# Tuning a nanobody against a RelE/StbE family toxin

A tryptophan on a β-strand, next to a helix bearing acidic residues and leucines, marked the site on this target, a RelE/StbE family addiction module toxin from Parabacteroides. All structures were modelled, and every statement about binding is a prediction drawn from them rather than a measurement.

Target: MEKPLIIKWKRTARKKARVTYAWYKKEMGVRAADKFINDILEATDLLALNPNMGQPIELKTETCKRNYRSFVEHKNHKIIYYVEKETIHIADIWSNSQDPKEFSKRLK

Starting nanobody, numbered sequentially: EVQLVESGGGLVQPGGSLRLSCAASGFTVSEGLMSWVRQAPGKGLEWIGVILTNGNTYYNPSLKSLVTISRDNSKNTLYLQMNSLRAEDTATYYCARIERGGLADTYSIGMIWGQGTTVTVSS

Predicted complex (target, then binder):
Amino acid sequence: MEKPLIIKWKRTARKKARVTYAWYKKEMGVRAADKFINDILEATDLLALNPNMGQPIELKTETCKRNYRSFVEHKNHKIIYYVEKETIHIADIWSNSQDPKEFSKRLK
Amino acid sequence: EVQLVESGGGLVQPGGSLRLSCAASGFTVSEGLMSWVRQAPGKGLEWIGVILTNGNTYYNPSLKSLVTISRDNSKNTLYLQMNSLRAEDTATYYCARIERGGLADTYSIGMIWGQGTTVTVSS
């Protein structure tokens, strides 16, 4: 077995997680918010063990040098990530209606 | 005191089936991310699969059709069902609990391992 990848959360992903947690807490209560974050963290733990489980993201810009992947957490959220060296970088968390073109502009 | 004790290993003929057990103590098996791994003689560790707290399972693609991970919360036990066993499945099988290092920006995950149970597939 290969050693699990180091997990690094990028600022965009951390901000999105906090905003989404706060939304669940307000709209559905603390239990729903805690479930959201726990499910996301478990998904990132899984990806650190097996980073190829997500699907490659096809980017239409020529400026992106990273091989981004997405992993669907329970139909509601996508974890956007890439692997560099021994680290899995959690780049973003998408909720159902985010525009892929805007996401592509943030990737480098 | 987290402890994991695997059992159910032994000698089995090619084509046979076997169910391994992992008795957990010091925590509730459904409250942690649990995994099975194996180590064939002279080889490194090979990931078999994982069961999440919500019950979803994910497997090493090369083993997916041959194994099933399940748990019984009333017995606080994790299981690995193995079918159509081959000589190359001879290994020591370990149960593991995944530990997360917190919510820091950068961290690694760790594992608490059992002692393992040995499966020998031989004609």
């Amino acid at each position: 077995m290969e050693k699990p990848l180091i997990i690094k959360w990028k600022r965009t992903a951390r901000k999105k997680a906090r905003v989404t947690y706060a939304w669940y807490k307000k709209e559905m209560g603390v239990r729903a918010a805690d479930k959201f974050i726990n499910d996301i963290l478990e998904a990132t733990d899984l990806l650190a063990l097996n980073p190829n489980m997500g699907q490659p993201i096809e980017l239409k810009t020529e400026t992106c040098k990273r091989n981004y992947r997405s992993f669907v957490e329970h139909k509601n959220h996508k974890i956007i990530y890439y692997v560099e060296k021994e680290t899995i970088h959690i780049a973003d968390i998408w909720s159902n209606s985010q525009d892929p073109k805007e996401f592509s502009k943030r990737l480098k | 005191e987290v402890q994991l004790v695997e059992s159910g290993g032994g000698l089995v003929q090619p084509g046979g089936s076997l169910r391994l057990s992992c008795a957990a103590s010091g925590f509730t098996v459904s409250e942690g991310l649990m995994s099975w791994v194996r180590q064939a003689p002279g080889k490194g560790l090979e990931w078999i699969g994982v069961i999440l707290t919500n019950g979803n399972t994910y497997y090493n693609p090369s083993l997916k059709s041959l194994v099933t991970i399940s748990r019984d919360n009333s017995k606080n036990t994790l299981y690995l069902q193995m079918n159509s066993l081959r000589a190359e499945d001879t290994a020591t099988y370990y149960c593991a609990r995944i530990e997360r290092g917190g919510l820091a920006d950068t961290y690694s995950i760790g594992m608490i391992w059992g002692q393992g149970t040995t499966v020998t597939v031989s004609s």

Initially, binder D105 and Y107 in CDR3 paired their backbones with target W9 and I7. Binder L33 and T53 met the helix at target E42, and binder R100 formed a salt bridge with target D45. The nanobody's framework gathered around target M1.

## Step 1: T106L

T106L made a far poorer predicted binder. The CDR3 threonine had only grazed target I6, I7 and K8, yet with leucine the nanobody could not be placed reliably. Such light contacts did not explain the drop.

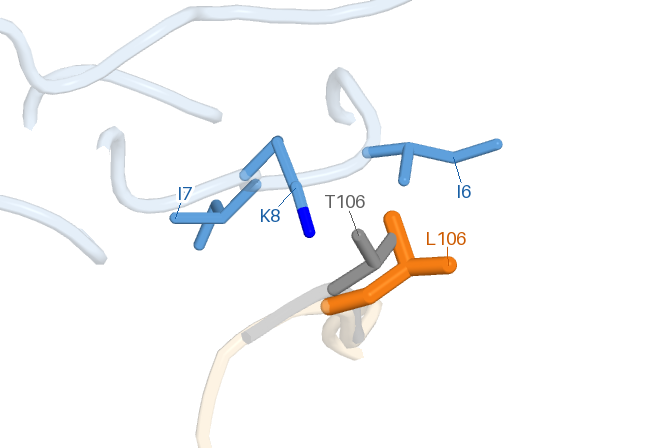
T106L beside target I6, I7 and K8, with the old side chain gray, the new one orange and target residues blue. The close-ups each come from a single predicted structure, whose polar contacts are dashed; the text counts only contacts that most of the models share.

## Step 2: T53Y + Y58I + T106Y + Y107H

Predicted affinity decreased sharply with T53Y + Y58I + T106Y + Y107H. Binder T53 had hydrogen-bonded to target N38 and E42, while the two original tyrosines had covered hydrophobic patches. No dependable pose remained, and no single mutation could be blamed.

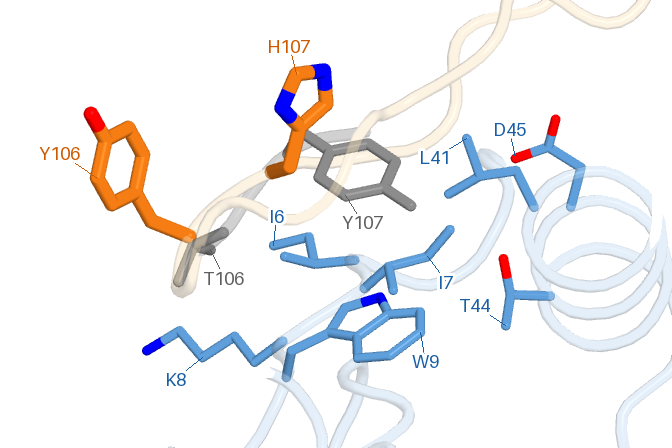
Y107H and T106Y near target I6, I7, K8 and W9.

## Step 3: L33Y

L33Y was predicted to impair binding severely. The CDR1 leucine had rested against target E42. A rigid ring may have been too bulky there, though the variant's placement was too uncertain to tell.

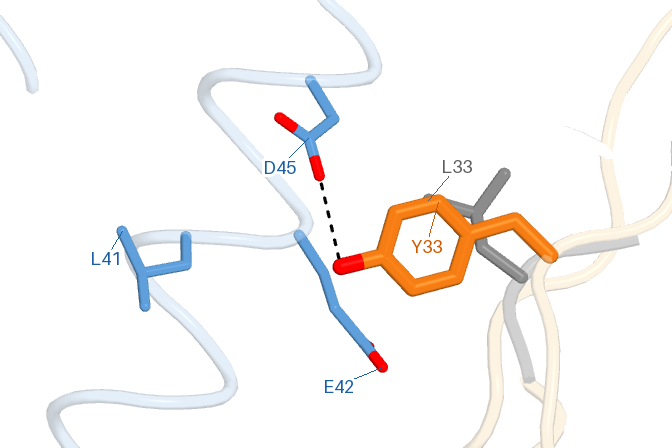
L33Y with target L41, E42 and D45.

## Step 4: T106Y + I109P

The predicted effect of T106Y + I109P was negative. In CDR3, the tyrosine packed against target I6 and K8, while the proline traded target L49 for I7 and A48. The framework lost its backbone hydrogen bond to target M1 and its packing against target L46, perhaps outweighing the gains.

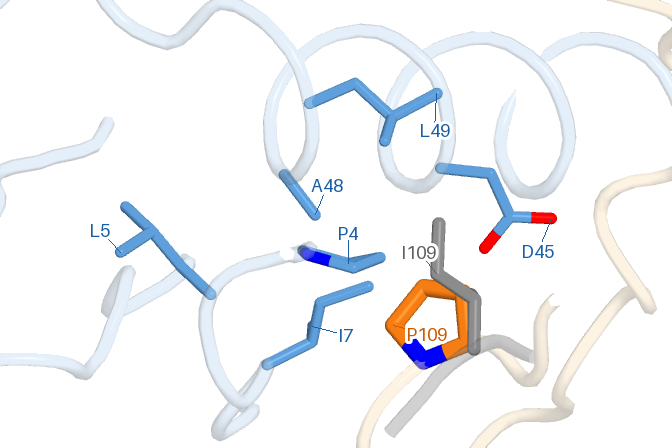
I109P among target P4, I7, D45, A48 and L49.

## Step 5: L33R + T53S

L33R + T53S gave a poorer predicted binder. The arginine formed a salt bridge with target D45, but the serine kept none of the threonine's bonds to target N38 and E42, and contacts with target M1 thinned. Matching the helix's charge was apparently not enough.

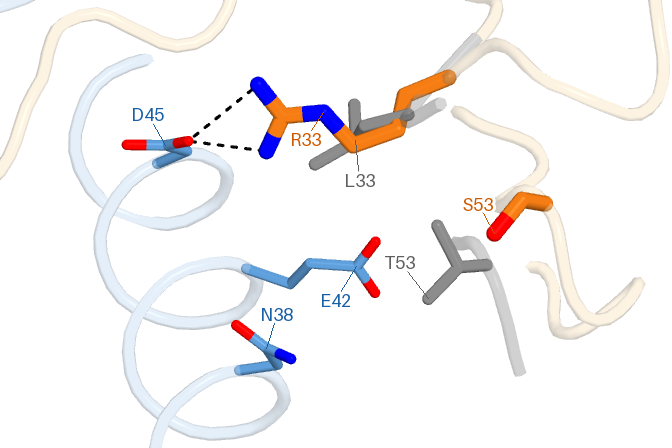
L33R and T53S facing target N38, E42 and D45.

## Step 6: D105Y + T106Y + Y107W + I109N

D105Y + T106Y + Y107W + I109N greatly decreased predicted affinity, leaving no trustworthy pose. These CDR3 mutations removed the charge paired with target R14, added bulk along the strand and made a contact with target P4 and L49 polar. Any of those could have contributed.

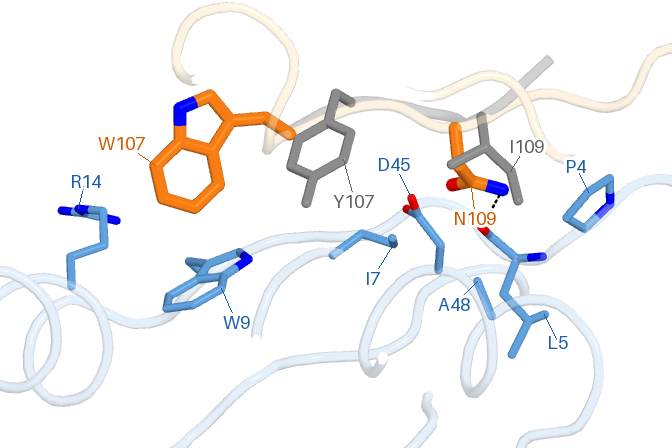
Y107W and I109N near target P4, I7, W9 and D45.

## Step 7: L33M

L33M was predicted to improve binding, and the variant became the current lead. Where leucine had reached only target E42, methionine also lay against D45 and L46. Its flexible, unbranched chain probably followed the helix surface more closely.

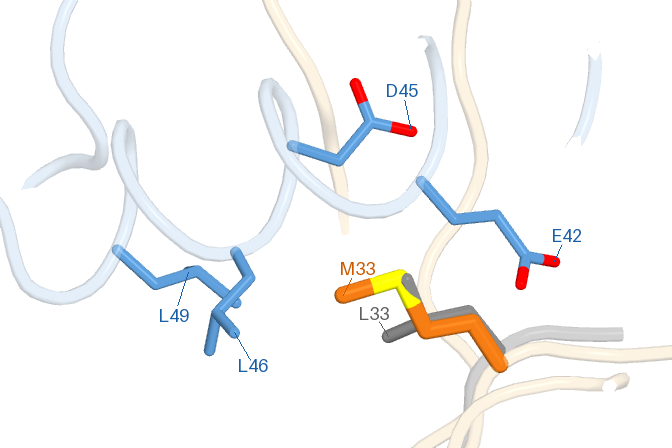
L33M with target E42, D45, L46 and L49.

## Step 8: M33K + L52K + D105Y + Y107F

M33K + L52K + D105Y + Y107F was a far poorer predicted binder than the current lead. Lysines replaced both hydrophobic side chains lying against target E42, and the acidic partner of target R14 was removed. Burying charge may have been costly, but no reliable complex was available to show it.

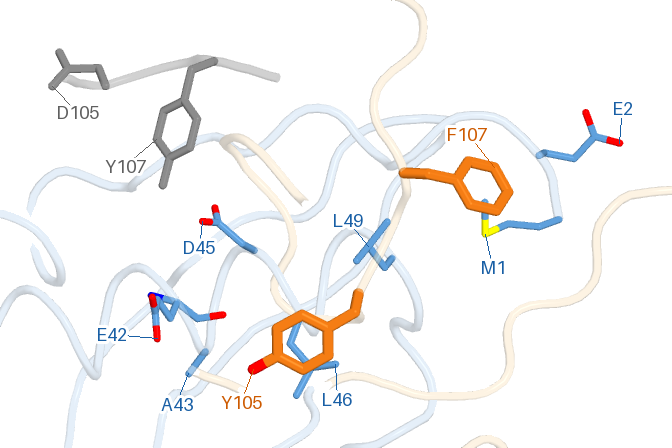
Y107F and D105Y, with the variant laid onto the earlier pose and target M1, E42, D45 and L46 drawn.

## Step 9: L52F

Predicted affinity increased with L52F, which was carried forward. The CDR2 leucine had touched only target E42; phenylalanine extended over A43 and L46, and binder V50 regained contact with target L46. The ring seemed to cover the helix's nonpolar patch more fully.

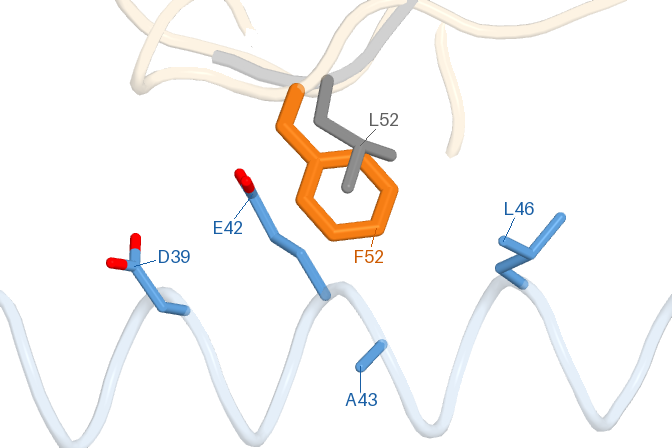
L52F beside target E42, A43 and L46.

## Step 10: T53S

T53S left predicted affinity essentially unchanged and was not adopted. Serine preserved this CDR2 position's hydrogen bonds to target E42 and added one to N38, suggesting that the hydroxyl mattered more than the methyl.

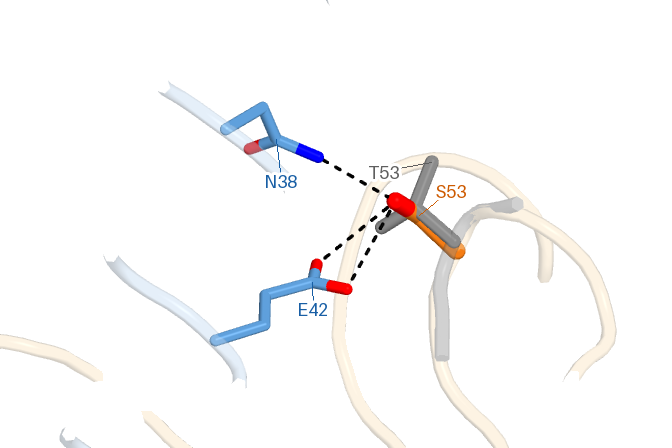
T53S with target N38 and E42.

## Step 11: V29I + G32A + D105E + M111L

The predicted effect of V29I + G32A + D105E + M111L was neutral, so the current lead stood. Neither new CDR1 residue engaged the target steadily. Glutamate kept the salt bridge to target R14 and the backbone bond to W9, while leucine merely brushed target M1, where methionine had packed.

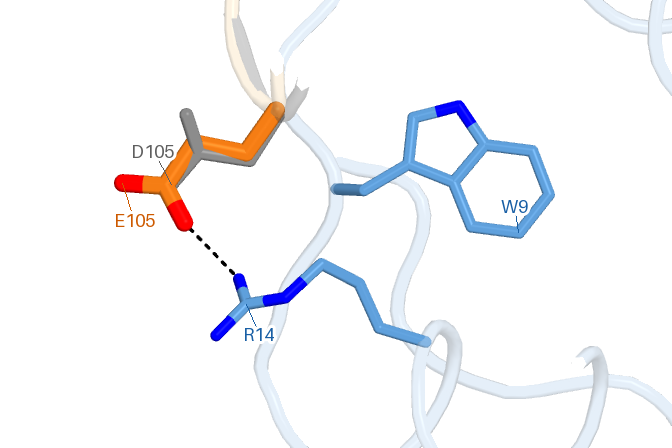
D105E beside target W9 and R14.

## Step 12: F52L + N54R + D105E + I109V

F52L + N54R + D105E + I109V was predicted to impair binding greatly. The CDR2 arginine paired with target D39 but approached the like charge of K35. Leucine gave up target A43 and L46, valine gave up target P4 and L49, and the salt bridges to target R14 and D45 disappeared. The cost may have been cumulative.

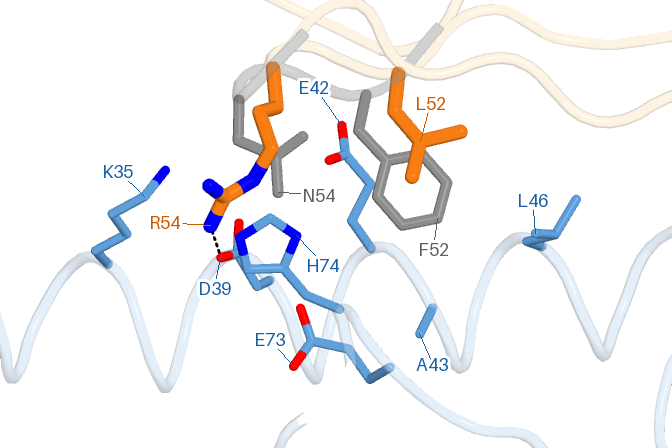
N54R and F52L among target K35, D39, E42, A43 and L46.

## Step 13: I109V

Alone, I109V made little difference to predicted binding and was not kept. The shorter side chain lost target P4 but still met D45 and L49, and binder Y107 gained a hydrogen bond to target T44.

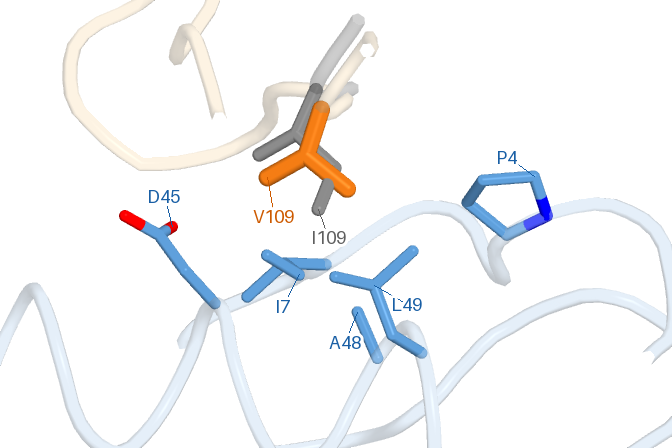
I109V near target P4, D45 and L49.

## Step 14: Y58H + D105W

Y58H + D105W produced a better predicted binder, which became the current lead. Tryptophan gave up the salt bridge to target R14 but packed against both R14 and W9, keeping the backbone pairing. Indole rings suit aromatic and arginine neighbours. In CDR2, histidine exchanged contact with target M53 for a hydrogen bond to target E73, which binder F52, N54 and N56 now also engaged. Either mutation could have driven the gain.

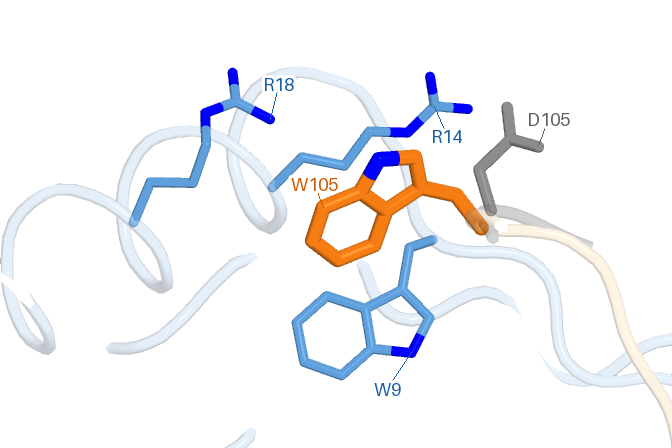
D105W with target W9, R14 and R18.

## Step 15: M33Y

M33Y had a strongly negative predicted effect. Tyrosine hydrogen-bonded to target D45 but lost methionine's packing against E42 and L46, and binder F52 came away from target A43 and E73. As in step 3, the ring seemed not to fit.

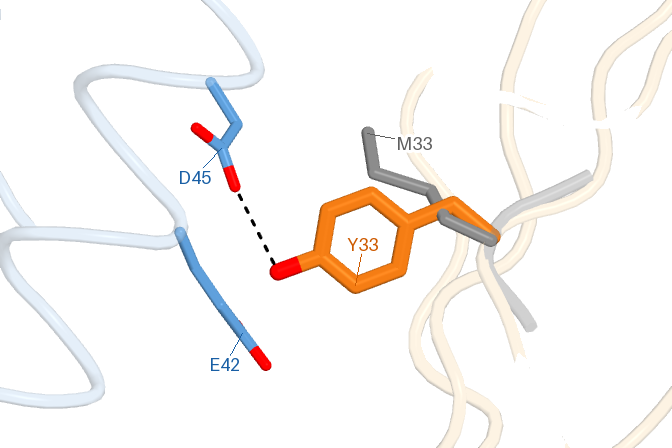
M33Y near target E42 and D45, with the old binder laid onto the new pose.

## Step 16: F52R

Predicted affinity decreased with F52R. Arginine made salt bridges to target E42 and E73, yet both this position and binder W47 lost target L46. Covering that leucine was apparently worth more than pairing the charges.

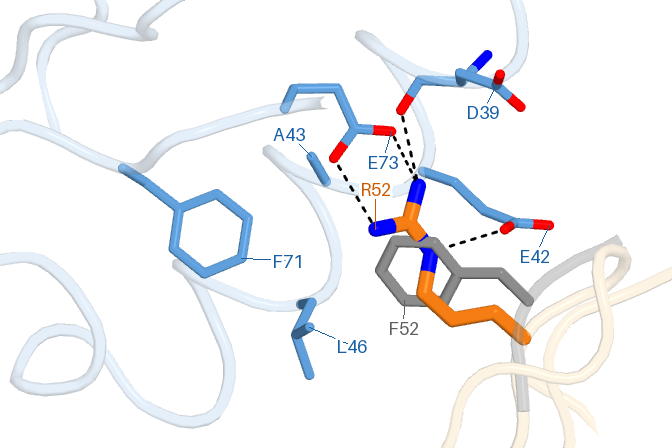
F52R among target D39, E42, L46 and E73.

## Step 17: F52I + Y59F + W105Y + Y107T

F52I + Y59F + W105Y + Y107T gave a much poorer predicted binder. Isoleucine retained only target E42, and binder position 59 remained peripheral. Both CDR3 replacements kept their backbone bonds but stopped packing against target W9. The pose shifted and framework contacts with target M1 were lost, with no one mutation clearly responsible.

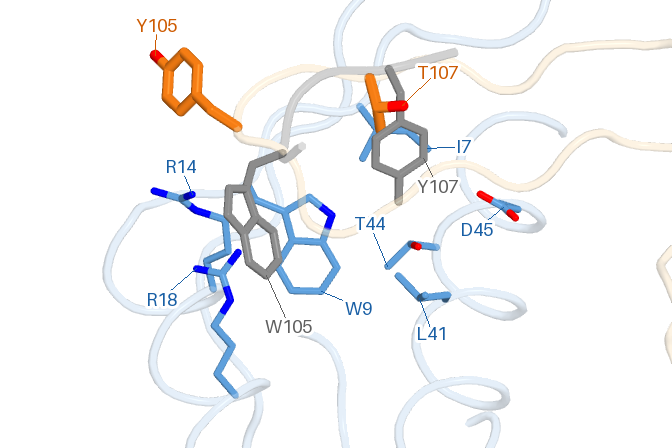
W105Y and Y107T beside target I7, W9 and R14.

## Step 18: Y107V

Y107V was about neutral for predicted binding and was not retained. Valine lost the tyrosine's contacts with target W9 but kept the backbone bond and packing with I7. New contacts from neighbouring binder residues to target I7 and K8 may have compensated.

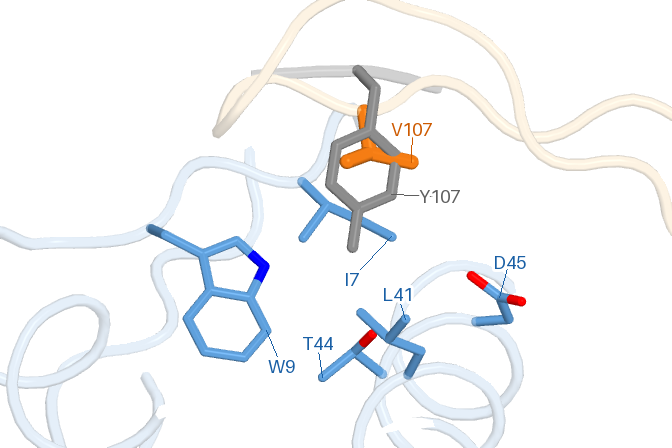
Y107V with target I7, W9 and T44.

## Step 19: T53S + A104Q + I109V + G110T

T53S + A104Q + I109V + G110T was predicted to improve binding and was kept. Serine added a hydrogen bond to target N38, valine held the isoleucine's contacts, and binder Y107 bonded to target T44, although binder W47 left target M1. Binder positions 104 and 110 made no lasting contact before or after, and the other two mutations had each been neutral in an earlier lead, so the contacts did not clearly explain the gain.

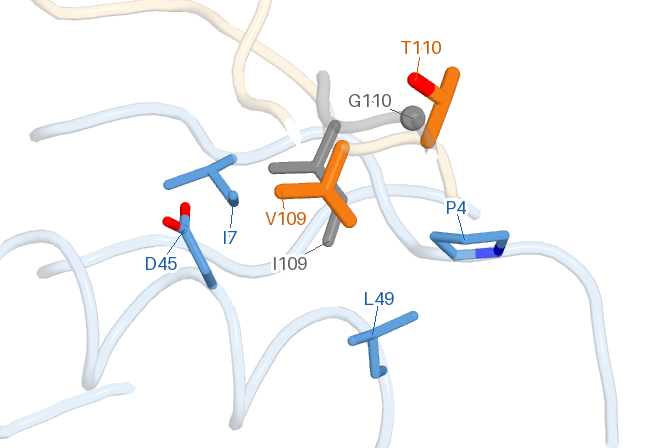
I109V and G110T near target P4, I7, D45 and L49.

## The resulting design

The best design came from step 19 and carried L33M + L52F + T53S + Y58H + A104Q + D105W + I109V + G110T. It was a far better predicted binder than the starting nanobody, with a confidently modelled interface.

Final sequence: EVQLVESGGGLVQPGGSLRLSCAASGFTVSEGMMSWVRQAPGKGLEWIGVIFSNGNTHYNPSLKSLVTISRDNSKNTLYLQMNSLRAEDTATYYCARIERGGLQWTYSVTMIWGQGTTVTVSS

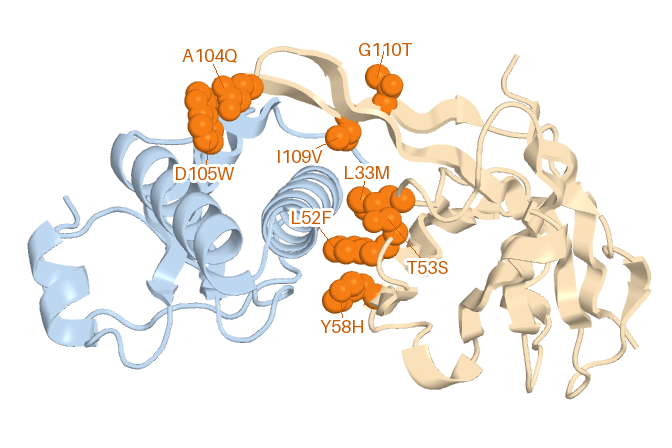
The whole final complex, with the target pale blue, the binder pale orange and side chains that differ from the start as orange spheres.

## What this target wants from a binder

Along the target helix from E42 to L46, the predictions favored close hydrophobic packing despite the acidic surroundings: flexible methionine at binder position 33 and phenylalanine at 52. Around that core, the leading designs kept a small hydroxyl residue at 53 and an arginine at 100 facing target D45, with the framework against target M1.

Along the strand, the predictions favored backbone pairing from binder positions 105 and 107. Tryptophan at 105, against target W9 and R14, was favored together with histidine at 58, near target E73. Binder position 107 accepted tyrosine or valine, and 109 isoleucine or valine.

The clearest things to avoid were tyrosine at binder position 33, arginine at 52 and leucine at 106. More broadly, every variant with a larger residue at 106 or a positive charge at 33 or 52 was a poorer predicted binder, although most carried other mutations too.